# Side-chain changes in a nanobody against a LysM domain-containing protein

A proline set within a helix lay at the middle of the site studied here, on a LysM peptidoglycan-binding domain-containing protein from Actinomycetes. The binder was a nanobody, numbered sequentially along its chain. All structures and binding outcomes were computational estimates, and none was measured.

Target sequence: MATPRASDDEGVVVMPGDTLWSIAASRSGPFASDLDIALEWPKWYAANKTTIGEDPAVLHPGQVLKPPPRT

Starting nanobody: QVQLQESGGGLVQPGGSLRLSCAASGFNSNTLVESWVRQAPGEGREWVSAISWFDGKTYYADSVKGRFTIARDNVKNTLYLLMDSLKSDDTAVYYCARIELVPEEKEVEIIWGQGTQVTVSS

A model of the two together, with the target as the first chain:
Amino acid sequence: MATPRASDDEGVVVMPGDTLWSIAASRSGPFASDLDIALEWPKWYAANKTTIGEDPAVLHPGQVLKPPPRT
Amino acid sequence: QVQLQESGGGLVQPGGSLRLSCAASGFNSNTLVESWVRQAPGEGREWVSAISWFDGKTYYADSVKGRFTIARDNVKNTLYLLMDSLKSDDTAVYYCARIELVPEEKEVEIIWGQGTQVTVSS
Repeated sequence: MATPRASDDEGVVVMPGDTLWSIAASRSGPFASDLDIALEWPKWYAANKTTIGEDPAVLHPGQVLKPPPRT
Repeated sequence: QVQLQESGGGLVQPGGSLRLSCAASGFNSNTLVESWVRQAPGEGREWVSAISWFDGKTYYADSVKGRFTIARDNVKNTLYLLMDSLKSDDTAVYYCARIELVPEEKEVEIIWGQGTQVTVSS
């Protein structure tokens, strides 16, 4: 069994090279298509806009992003 | 709020081509993703294609890769779906949809068009 991240409920710490795409992909499971991920990353941006700011392409290592609400 | 109106559907034989258009009107600068979604009779909706607003990258469902092309004309504020090599199982109502930011609620919402019928039949 793979070691989980410290806590899925507490958030995701941005690492060097991370994008909203890569973070959404890491949380979408092994069978998610690129289209699935393209539809998921906006939820991450919406949930974290206060932290990320006005440009969804700009993340800084060390930021903590909350998972979007399940729907 | 943005209002979306699709056009360009119709009856076409297998192997044929169509171009769908989605004209947007009204004010909104919160769009993150534009997309096409289809629904065949008695079926659930299926996301077909998407384009990211910020970088223009395009994405397709496996069922349409190589046959469909999503494109955006920023001057006309219009989204297109170019459909080639149409098959009978492409028959559906096609909706354009925008994934919009709702900042106050830290959520997205989906704005839907009214749909345009595509029928592929011999």

In the starting model, CDR1 and CDR3 met around that proline, target P42. CDR2 reached target W21 and its neighbours, and the binder's framework residue W47 rested on target L39. Each candidate was made from the current lead, initially the starting nanobody, and ranked against it. Residues below belong to the binder unless assigned to the target.

## Around target P42

The first candidate, V108Q, changed a CDR3 valine that lay against target P42 and K43. Were it adopted, the prediction indicated, the target would be held far more weakly. No reliable pose emerged, but a longer, polar side chain plausibly suited the nonpolar proline ring poorly.

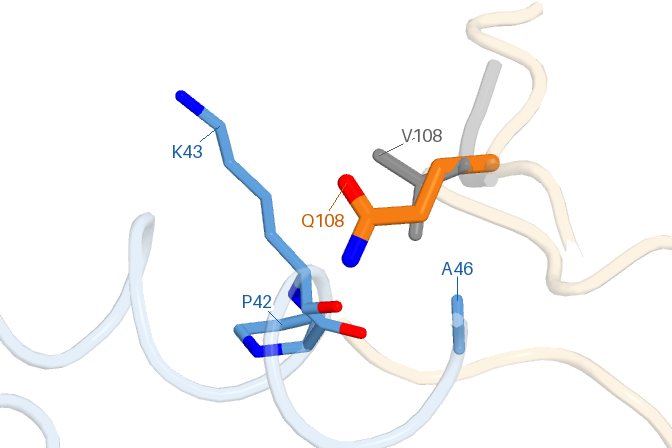
V108Q laid onto the earlier design's pose, with the old side chain gray, the new one orange and target P42, K43 and A46 blue. In every panel, a dashed line is a polar contact in that particular model; the discussion ignores those that don't recur across predictions.

In CDR1, L32W replaced a leucine that touched target P42 and Y45. Swapped into the current lead, the change severely impaired predicted binding. The nanobody could not be placed with confidence, perhaps because an indole did not fit where the leucine had sat.

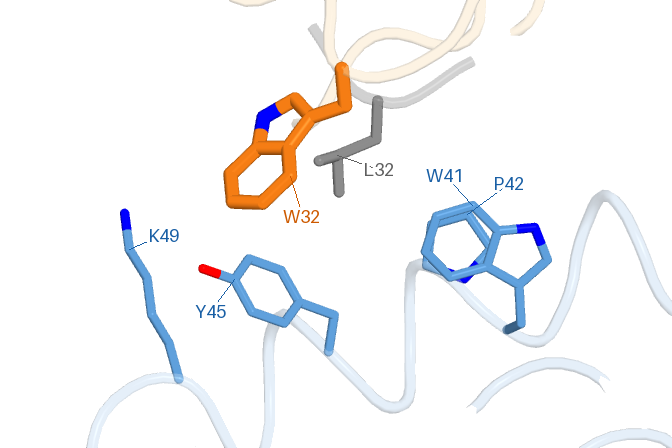
L32W with target W41, P42, Y45 and K49.

## CDR2 and target W21

Y59I changed a CDR2 tyrosine that contacted target W21, D34, L35 and A38. With isoleucine swapped in, the nanobody ended up a stronger predicted binder, and this candidate became the current lead. I59 lost target A38 but kept the other partners, while W47 gained target L35 and K57 gained target W21. The compact, branched side chain may have let its neighbours settle closer.

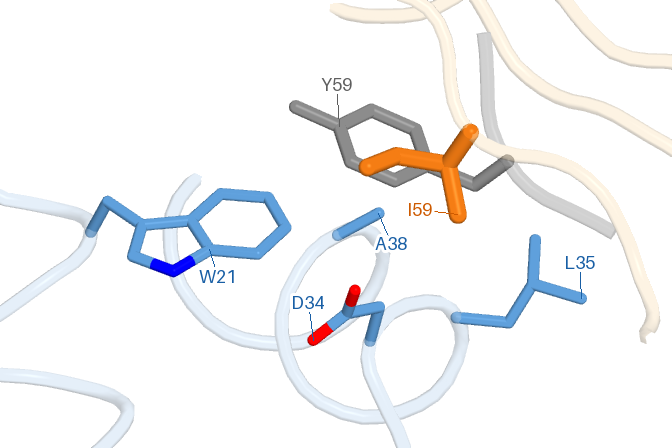
Y59I with target W21, D34, L35 and A38.

K57I replaced the CDR2 lysine that now lay against target W21. Judged against the current lead, this candidate's modelled hold was far looser. It gave no dependable pose. A lysine can offer an indole both a flexible hydrocarbon stem and a positive charge, a combination that isoleucine presumably could not replace.

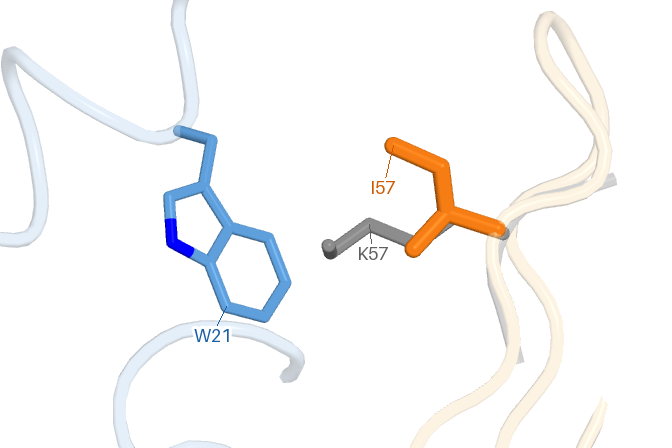
K57I beside target W21.

## CDR3 and CDR1 along the target helix

V108T placed threonine where valine met target P42 and K43. After this change, the computed affinity was much lower. T108 kept target P42 but lost target K43, and L101 came away from target Y45. Because threonine nearly matches valine in shape, added polarity was the likeliest cause, as with glutamine.

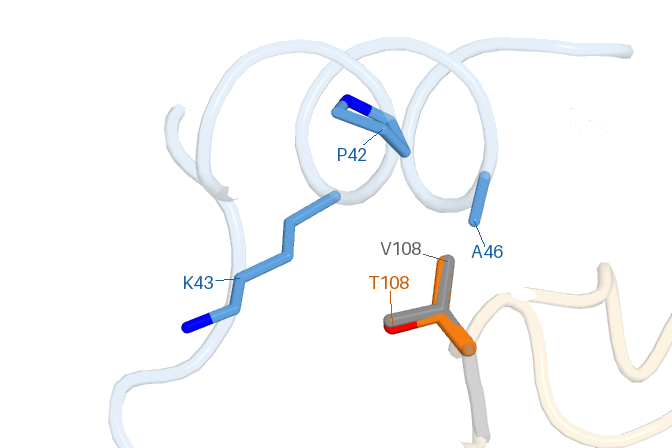
V108T with target P42, K43 and A46.

P103E altered a CDR3 proline that had no steady contact with the target. The predicted consequence was strengthened binding, and the change was carried forward with Y59I. E103 lay against target K49 and formed a salt bridge with it, which probably explained the gain. L101 again lost target Y45, suggesting that this loss alone had not accounted for the V108T result.

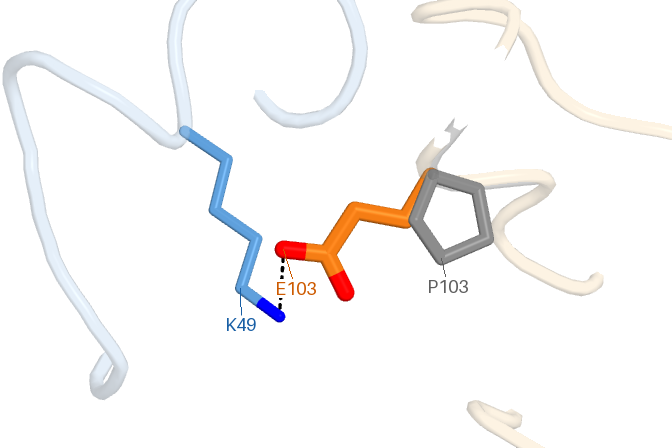
P103E beside target K49.

L32D put an aspartate in place of the CDR1 leucine resting on target P42 and Y45. If it were adopted, the target was expected to be held much more weakly. The model offered no trustworthy arrangement of the two chains. Burying a carboxylate against proline and tyrosine rings would probably strip away its water with little compensation.

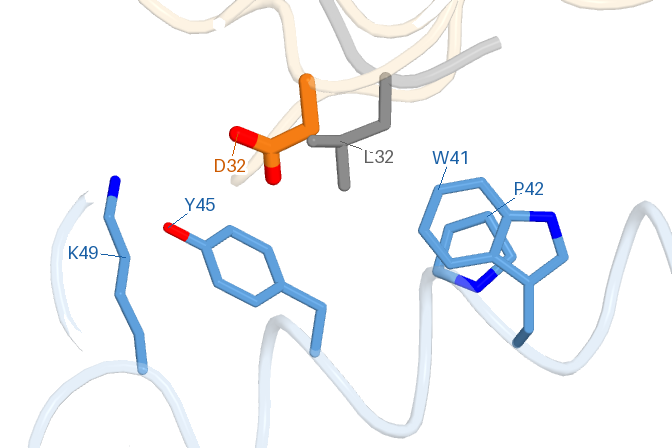
L32D with target W41, P42, Y45 and K49.

## The CDR2 face

I59M exchanged the isoleucine touching target W21, D34 and L35 for an unbranched side chain. Introduced into the current lead, the change impaired modelled binding. The pose shifted, and M59 retained only target W21. W47 left target L39 and picked up target W21, D34 and A38, while F54 lost target P56 and K57 lost target W21. Isoleucine's shape seemed to help keep this face in register.

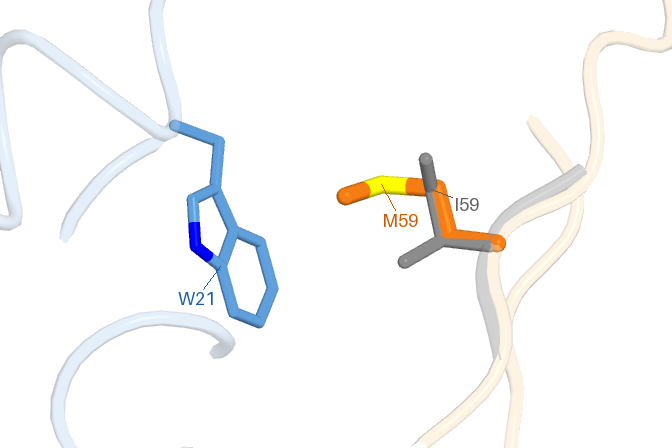
I59M beside target W21, with the old binder laid onto the new pose.

K57M substituted an uncharged chain of similar reach for the lysine on target W21. With methionine in place, the nanobody ended up a far weaker binder in the prediction. M57 still touched target W21, so the contacts did not explain the drop. Both replacements at this position removed a positive charge, which may have mattered through a cation–π interaction or broader electrostatic attraction.

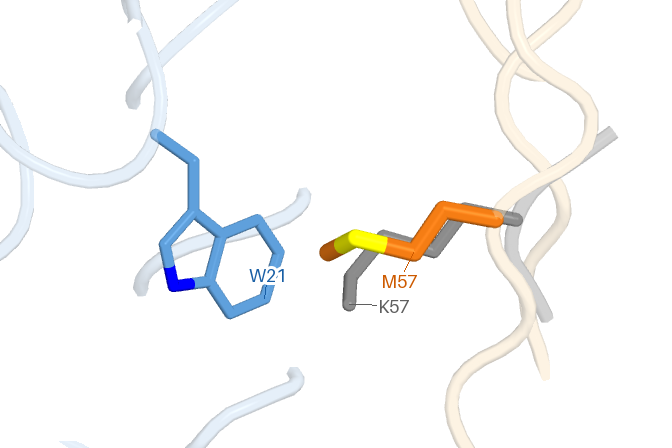
K57M beside target W21.

F54V shortened the CDR2 residue that met target P56, in a loop. Relative to the current lead, the predicted hold was neither appreciably firmer nor looser, and F54 was kept. V54 contacted target W41, P56 and A57, and L32 gained target W41. These additions may have offset the loss of the ring, but a wider set of partners brought no net benefit.

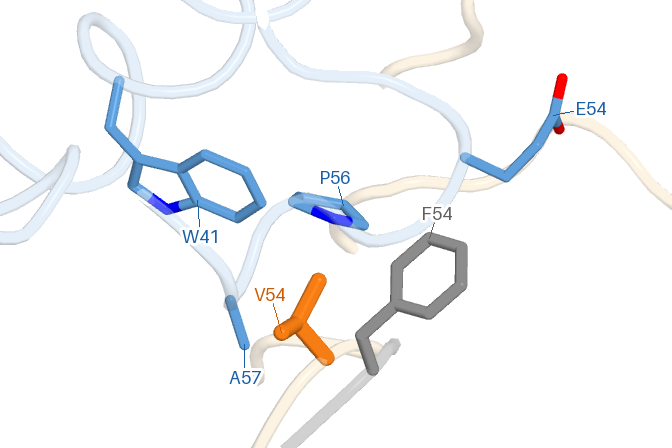
F54V with target W41, E54, P56 and A57.

## The nonpolar patch and the target tryptophans

I99N changed a CDR3 isoleucine seated on target L39 and P42. Afterwards, the estimated affinity was far lower. N99 only grazed target L39 and no longer reached the proline. A small polar amide was probably a poor cover for these nonpolar side chains.

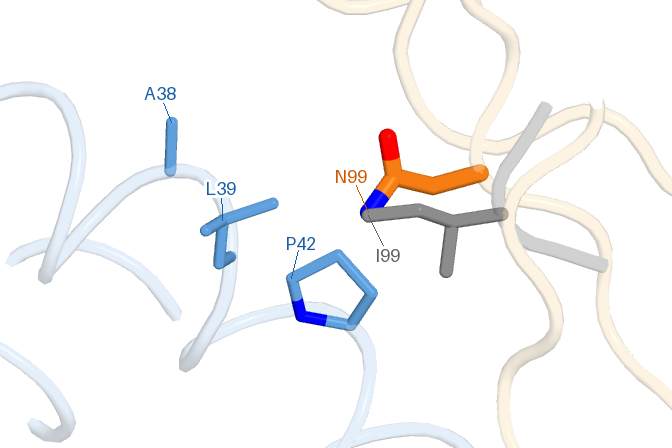
I99N with target A38, L39 and P42.

L32Y introduced a phenol ring where leucine contacted target P42 and Y45. The computed consequence was greatly weakened binding. No convincing pose was found. As with tryptophan, a large, flat side chain may have been unable to occupy the leucine's space.

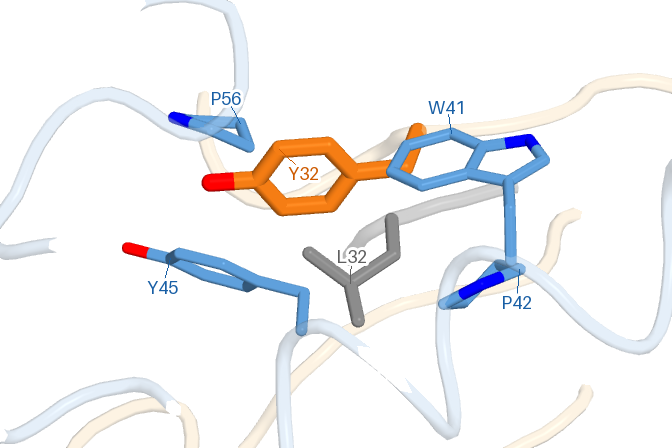
L32Y with target W41, P42, Y45 and P56.

I59R placed arginine where isoleucine met target W21, D34 and L35. Had it been adopted, the target would have been held more weakly, according to the model. The pose moved, and R59 kept only target W21, forming no salt bridge with target D34. V37 gained target L35, W47 traded target L39 for target W21 and D34, and K57 lost target W21. The resemblance to I59M suggested that long side chains fitted poorly here, charged or not.

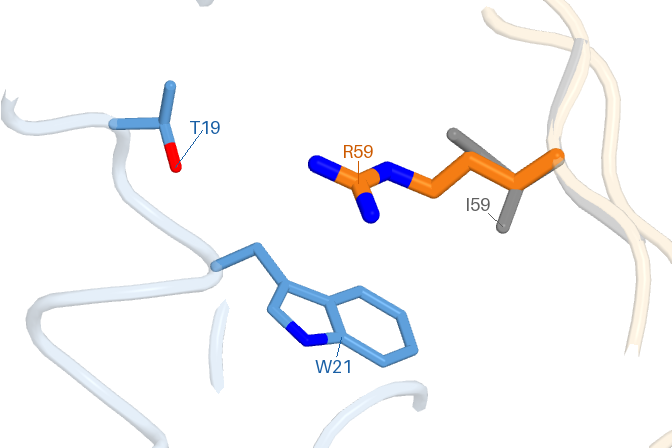
I59R with target T19 and W21, the old binder laid onto the new pose.

L32V trimmed the leucine on target P42 and Y45 by one carbon. Placed in the current lead, the change sharply reduced predicted binding. The pose was too uncertain to interpret. Nonpolar character alone was apparently insufficient, and the larger, smaller and charged replacements together pointed to a need for leucine's particular reach and shape.

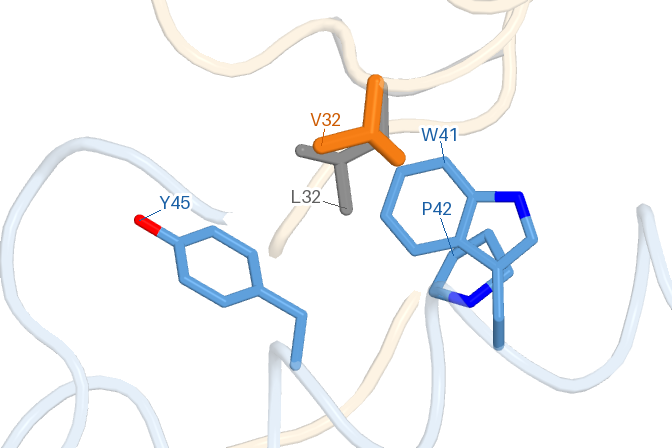
L32V with target W41, P42 and Y45.

S52Q lengthened a CDR2 serine that only brushed target W41. With glutamine swapped in, the nanobody emerged as a stronger binder in the model and became the current lead. Q52 lay against target W21 and W41 and made a hydrogen bond to the latter, while I59 gained target A38. Glutamine probably spanned a gap that serine could not, bringing a polar partner within reach of the tryptophan.

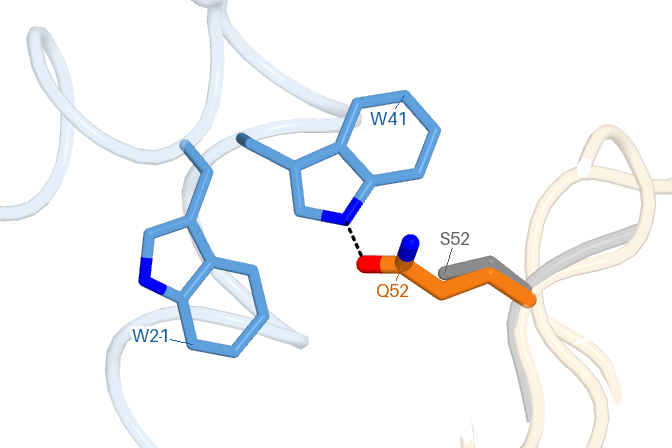
S52Q with target W21 and W41.

I99R replaced the CDR3 isoleucine covering target L39 and P42. Compared with the current lead, this candidate's expected hold was much looser. The complex could not be modelled with confidence. Together with I99N, the result suggested that this nonpolar patch disfavoured polar side chains, whether short and neutral or long and charged.

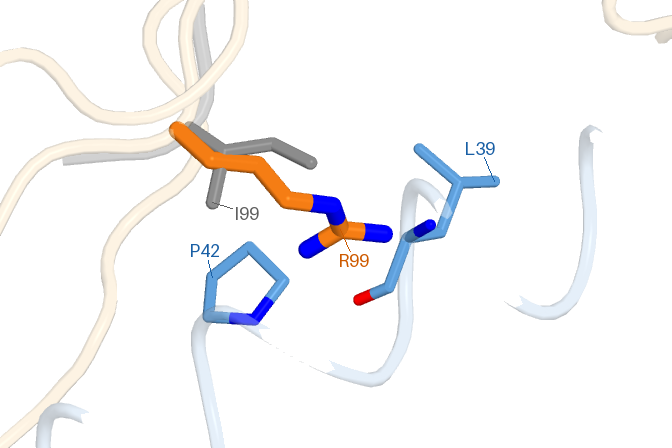
I99R with target L39 and P42.

V33A reduced the CDR1 valine touching target W41 to a single methyl group. Following the change, predicted affinity was far lower. No well-defined pose remained, possibly because alanine left a hollow against the indole or gave the neighbouring L32 less support.

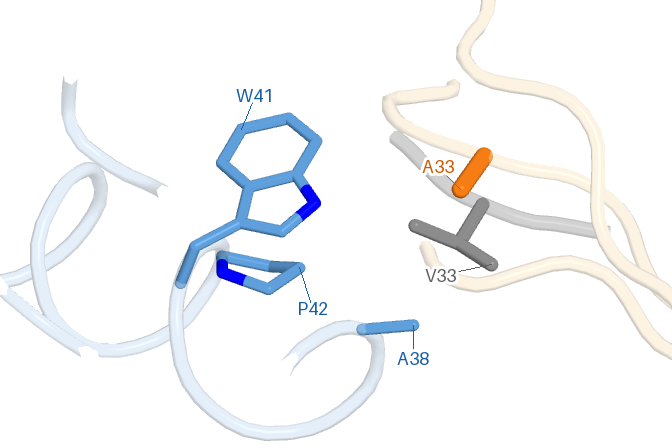
V33A with target A38, W41 and P42.

## The interface as a whole

The best design of the series carried Y59I, P103E and S52Q. Its predicted binding ranked far above that of the starting nanobody, and its interface was modelled with confidence.

Final nanobody: QVQLQESGGGLVQPGGSLRLSCAASGFNSNTLVESWVRQAPGEGREWVSAIQWFDGKTIYADSVKGRFTIARDNVKNTLYLLMDSLKSDDTAVYYCARIELVEEEKEVEIIWGQGTQVTVSS

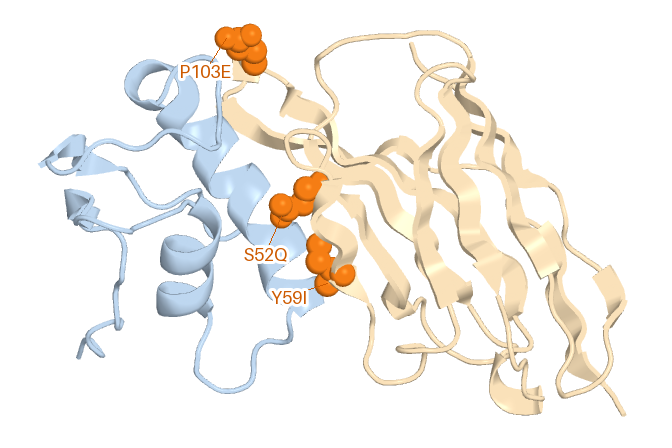
The final complex, with the target pale blue, the binder pale orange and the side chains that differ from the start as orange spheres.

The predictions favoured closely fitted aliphatic side chains around target P42: L32 against target P42 and Y45, V33 against target W41, I99 against target L39 and P42, and V108 against target P42 and K43. Near target W21, they favoured a compact, branched residue at binder position 59, a lysine at 57 and a glutamine at 52 that could reach both tryptophans, with framework W47 resting on target L35 and L39. An acidic residue at 103 was preferred opposite target K49, whereas position 54 accepted phenylalanine or valine about equally.

The predictions disfavoured polar side chains at binder positions 99 and 108, aromatic, acidic or shorter ones at 32, and truncation at 33. They also argued against long side chains at 59 and uncharged, nonpolar replacements for K57. Overall, the models preferred a binder that kept its nonpolar centre intact and placed polar groups where the target offered a specific partner.